A loop phenylalanine, with a second one just along the chain, stood out at this site on a winged helix-turn-helix domain-containing protein from a Nanoarchaeota archaeon. The binder was a nanobody. Every structure and every change in binding was computed, and none was checked by experiment.

Target: MIKHPELISFILRAKNRKRILSLLEKEYKLPAQLMKETGMYKSHVSRTLKELKDKRLIACKNPDDHTFRFYTLTKKGKVILKEVKEELV

Starting nanobody: QVQLQESGGGLVQPGGSLRLSCAASGRTSSRYLTSWFRQAPGKEREFVATASSNMRDIFYADSVQGRFTVSRDNAKNTVYLQMNSLKPEDTAVYYCAIYAFLSGSVLYTYWGQGTQVTVSS

Numbering ran sequentially along each chain, not by an antibody scheme. Each mutant was built from the incumbent, the best nanobody so far, and judged against it.

Asn54His altered CDR2 of the starting design, which had no reliable pose from which to read contacts. The mutation was predicted to be very helpful, and the mutant became the incumbent. His54 hydrogen-bonded to target Asp65 and lay against Phe68, so a ring both polar and aromatic may have helped settle the pose.

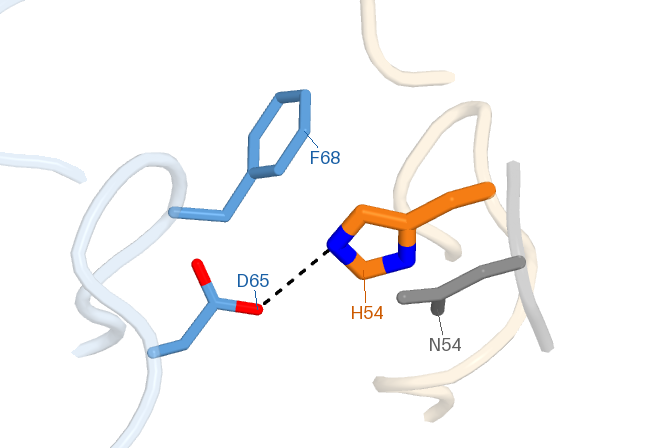
Asn54His near target Asp65 and Phe68, with the old side chain gray, the new orange and target residues blue. Each close-up shows one of several predicted models, with close polar atoms joined by dashes; the text follows the consensus of the predictions, so the two can differ.

Phe101Leu replaced a CDR3 ring that rested on the target's Leu30 and Ala32. This was predicted to be very harmful. Leu101 left that patch for target Phe68, which His54 no longer contacted. Keeping the position hydrophobic was apparently not enough.

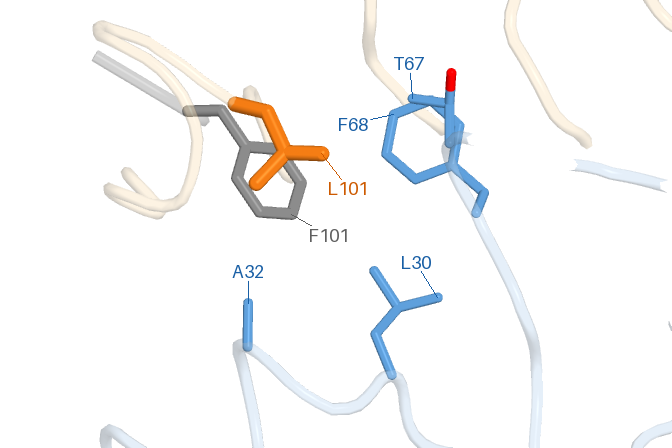
Phe101Leu with target Leu30, Ala32, Thr67 and Phe68.

Ser52Gly and Phe59Trp came together in CDR2, where the serine touched target Phe68 and the phenylalanine met target Tyr28, Lys61, Asn62 and Phe70. The pair was predicted to be harmful. Trp59 kept those partners, but Gly52 held none and the pose shifted. Either a looser backbone or a bulkier ring could have been responsible.

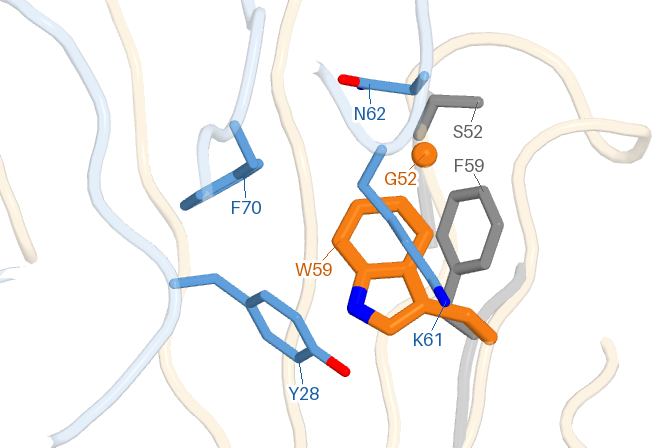
Ser52Gly and Phe59Trp by target Tyr28, Lys61, Asn62 and Phe70, with the old binder overlaid on the new pose.

In CDR1, Leu33Arg put a charge where leucine had nestled among target Leu30, Phe68 and Phe70. The prediction was a very harmful change. In a different pose, Arg33 formed a salt bridge with target Glu27 and a hydrogen bond to the Tyr28 backbone. The hydrophobic cluster probably could not accommodate a guanidinium group.

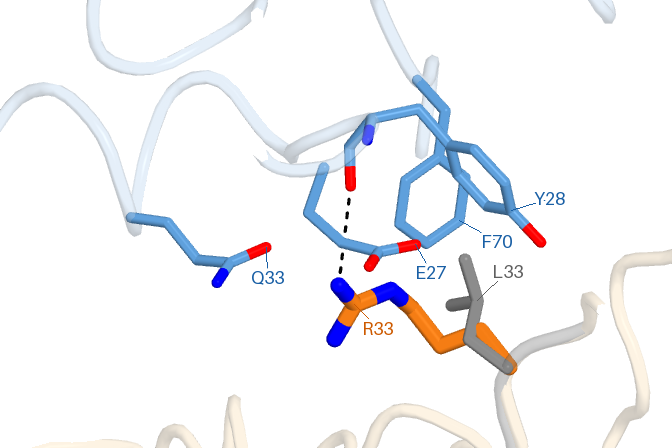
Leu33Arg by target Glu27, Tyr28, Gln33 and Phe70, with the old binder overlaid on the new pose.

Phe59Tyr added a hydroxyl to the ring beside target Tyr28 and Phe70, while Tyr108Asn shortened a CDR3 residue that grazed target Lys36. Together they were predicted to be very harmful. Tyr59 hydrogen-bonded to the target's Lys61 backbone, but Asn108 found no steady partner, and binder Ser52 and His54 let go of target Phe68. That loss may have outweighed the new bond, though neither mutation could be singled out.

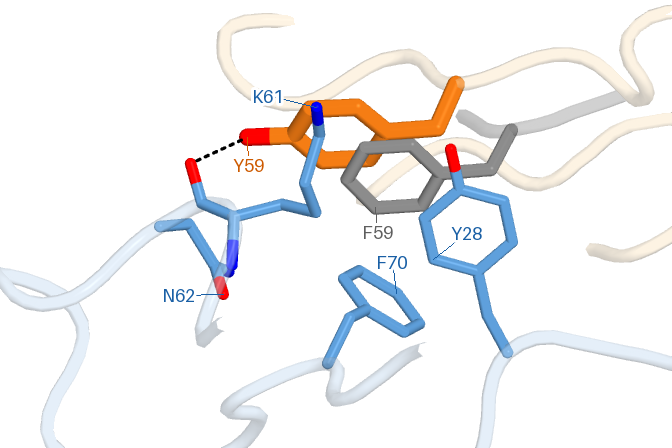
Phe59Tyr with target Tyr28, Lys61, Asn62 and Phe70.

Thr50Ser removed a methyl group from a CDR2 residue lying against target Phe70. It was predicted to be very harmful, and no trustworthy pose remained. Perhaps the methyl filled space beside the ring, or the branched side chain steadied its strand.

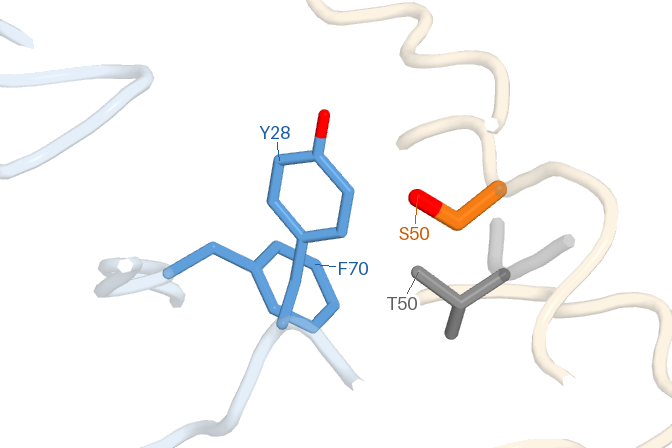
Thr50Ser with target Tyr28 and Phe70.

Tyr99Arg and Tyr108Lys replaced CDR3 tyrosines that brushed target Gln33 and Lys36, respectively. The combination was predicted to be harmful. Arg99 paired with target Glu27, Lys108 made no lasting contact, and His54 lost target Asp65 and Phe68. The new salt bridge seemingly did not repay the disturbance to CDR2.

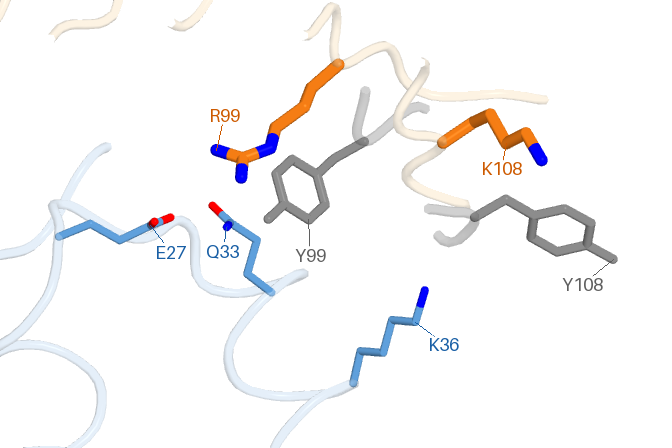
Tyr99Arg and Tyr108Lys with target Glu27, Gln33 and Lys36.

Asp57Ser in CDR2 was combined with Ser105Arg in CDR3. Asp57 had hydrogen-bonded to target Asn62 and touched Phe70, close to the like-charged Asp65; Ser105 had no steady partner. Predicted to be helpful, both mutations entered the incumbent. Ser57 hydrogen-bonded to target Asn62 and Asp65, Arg105 lay along target Met35, and binder Val106 gained contacts on that helix as Leu107 lost its own. Relief of charge repulsion was a plausible cause, although the two contributions could not be separated.

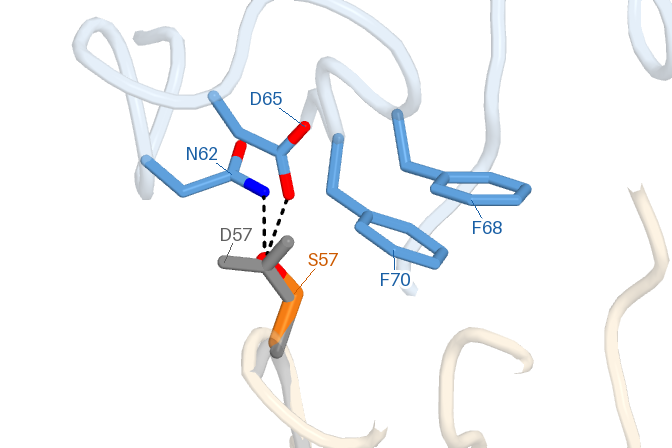
Asp57Ser with target Asn62, Asp65, Phe68 and Phe70.

Phe101His introduced a polar ring where phenylalanine now spanned target Leu30, Ala32, Gln33 and Phe68. A very harmful effect was predicted. His101 retained only Phe68, the pose shifted, and the salt bridge from binder Asp62 to target Lys78 broke. Imidazole was probably a poor match for the nonpolar patch.

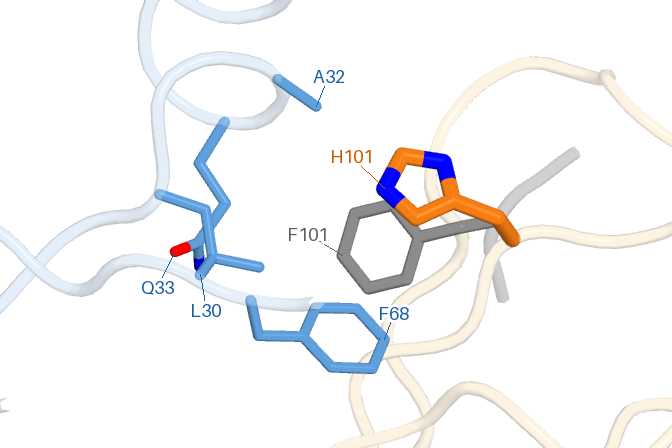
Phe101His with target Leu30, Ala32, Gln33 and Phe68.

Tyr32Phe took the hydroxyl off a CDR1 residue that only skimmed target Phe68. It was predicted to be harmless but neutral, so the incumbent stayed. Phe32 made the same glancing contact, suggesting that the hydroxyl mattered little.

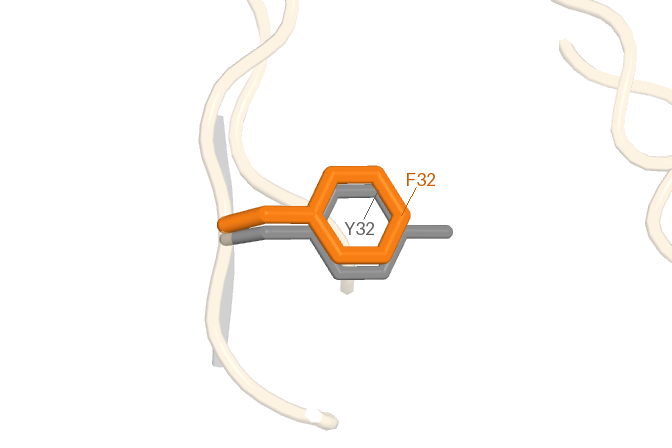
Tyr32Phe, with no target residue near enough to draw.

Leu33Tyr placed a larger side chain in leucine's spot among target Leu30, Phe68 and Phe70. This exchange was predicted to be very harmful. Tyr33 hydrogen-bonded to target Asn62 and Asp65, but the pose moved and binder Thr50, Ser52 and Ser57 each lost a contact. Like arginine, tyrosine seemed too long and polar here.

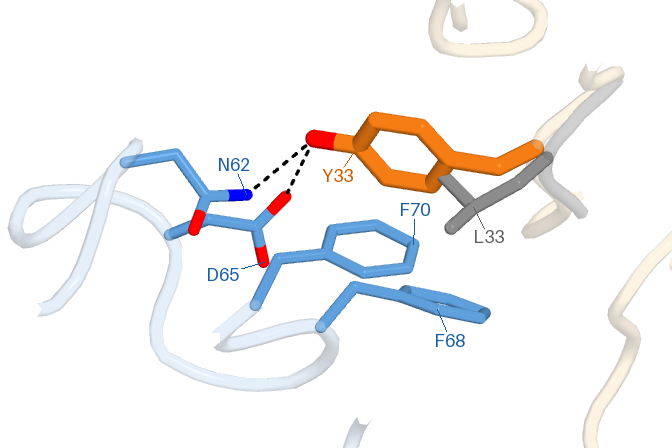
Leu33Tyr by target Asn62, Asp65, Phe68 and Phe70, with the old binder overlaid on the new pose.

His54Asn restored the starting residue where histidine by now only grazed target Phe68, and Gly104Lys enlarged a CDR3 residue just within reach of target Ala32 and Met35. The two were predicted to be very harmful. Neither new side chain engaged steadily, and binder Phe101 lost target Leu30 and Gln33. This fitted the earlier benefit of histidine, though losing glycine's flexibility could also have hurt.

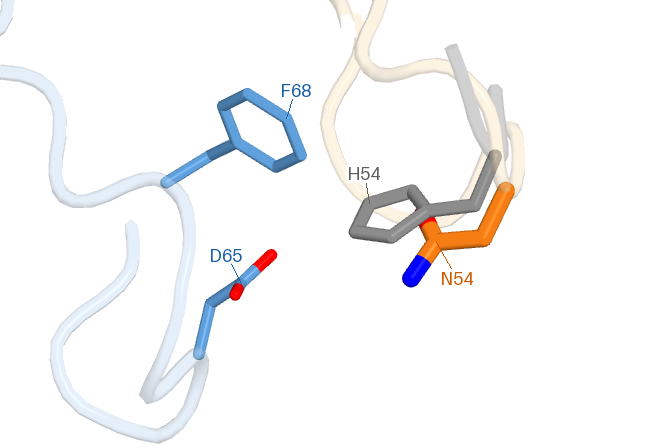
His54Asn with target Asp65 and Phe68.

Phe101Pro exchanged the ring covering target Leu30, Ala32, Gln33 and Phe68 for a compact, rigid residue. It was predicted to be very harmful. In a shifted pose Pro101 reached only Phe68, possibly because its constrained backbone reshaped CDR3.

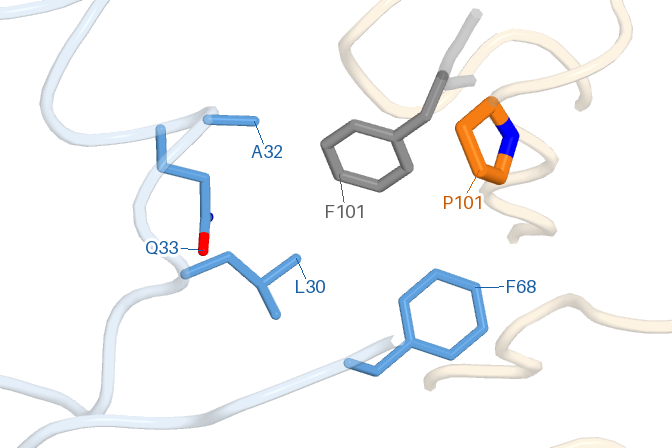
Phe101Pro with target Leu30, Ala32, Gln33 and Phe68.

Tyr32Pro and Phe59Asp removed two rings, the first marginal to target Phe68, the second seated against target Tyr28, Lys61, Asn62 and Phe70. They were predicted to be very harmful, leaving no dependable pose. A carboxylate facing aromatic rings was a likely liability, but proline might equally have distorted CDR1.

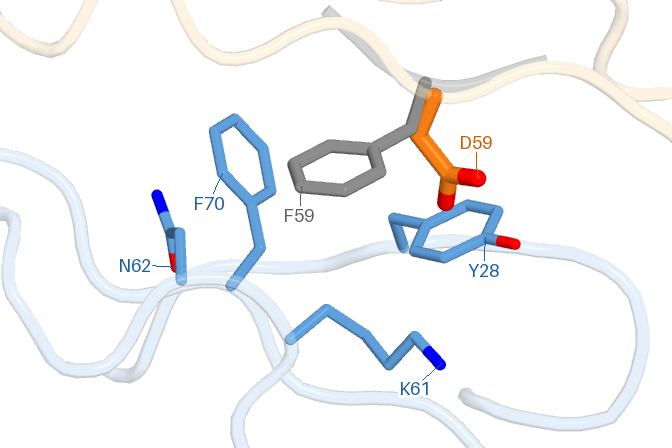
Phe59Asp by target Tyr28, Lys61, Asn62 and Phe70, with the mutant overlaid on the earlier pose.

Val106Tyr enlarged a CDR3 residue sitting on the target helix at Ala32, Gln33 and Lys36. The effect was predicted to be harmful. Tyr106 merely brushed Lys36, and binder Phe101 lost target Gln33. The compact valine presumably fitted this surface better.

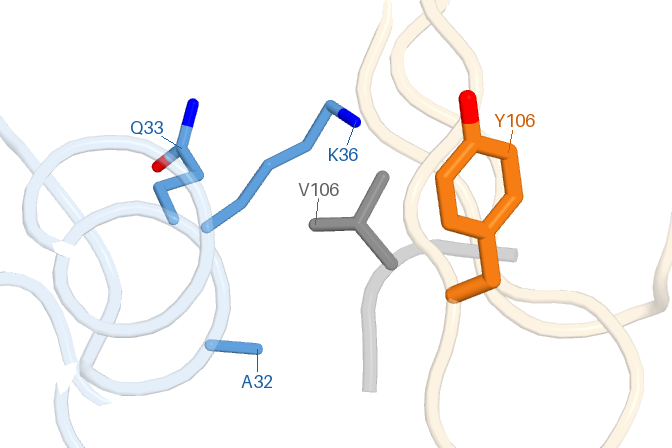
Val106Tyr with target Ala32, Gln33 and Lys36.

Phe101Ile put a branched aliphatic side chain in place of the ring contacting target Leu30, Ala32, Gln33 and Phe68. This was predicted to be helpful, and the mutant became the incumbent. Ile101 only lightly touched Leu30 and Ala32, while binder Arg31 gained target Phe68 and binder Leu33 gained target Gln33. Unlike leucine, histidine and proline, isoleucine stayed by the nonpolar patch and perhaps left room for CDR1, but its sparse contacts did not fully explain the gain.

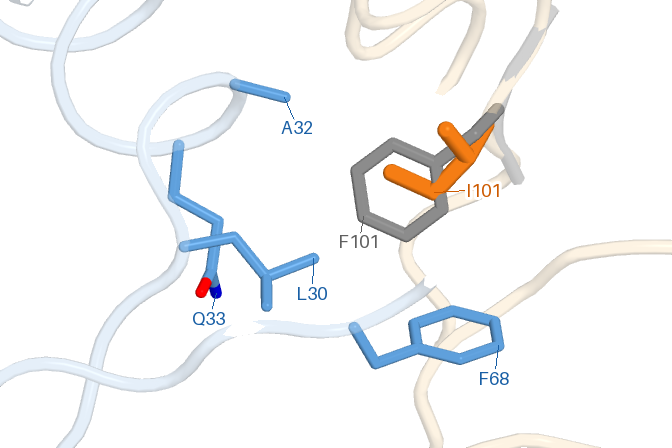
Phe101Ile with target Leu30, Ala32, Gln33 and Phe68.

That mutant, carrying Asn54His, Asp57Ser, Phe101Ile and Ser105Arg, was the best overall, with a confidently modelled interface and far better predicted binding than the start.

Final nanobody: QVQLQESGGGLVQPGGSLRLSCAASGRTSSRYLTSWFRQAPGKEREFVATASSHMRSIFYADSVQGRFTVSRDNAKNTVYLQMNSLKPEDTAVYYCAIYAILSGRVLYTYWGQGTQVTVSS

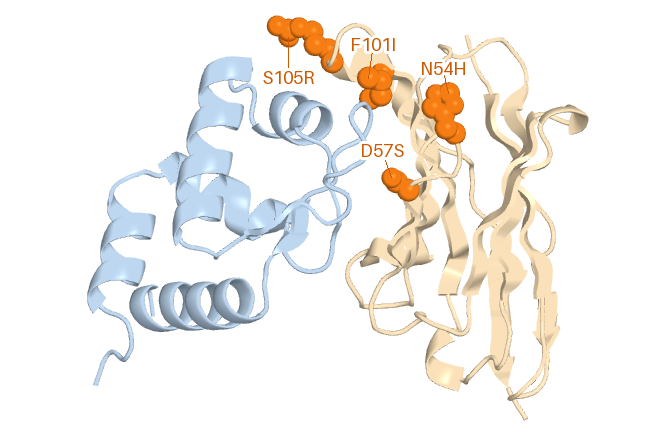
The final complex, with the target pale blue, the binder pale orange and side chains differing from the start as orange spheres.

Overall, the predictions favored a binder that closely surrounded target Phe68 and Phe70, using a medium hydrophobic leucine at 33, threonine at 50, histidine at 54 and phenylalanine at 59, supported by Arg31 and Ser52. They also favored a small, uncharged hydrogen-bonding residue at 57, facing target Asn62 and Asp65, and arginine at 105 against target Met35, although 52, 57, 59 and 105 were only changed in pairs. Near target Ala32, the beta-branched Ile101 and Val106 fared best. Framework Phe47, against target Glu27 and Tyr28, and binder Asp62, paired with target Lys78, completed the interface but were never varied. The predictions disfavored long polar side chains at 33, bulk at 106, leucine, histidine or proline at 101, and new polar bonds gained at the expense of packing around the target's two phenylalanines.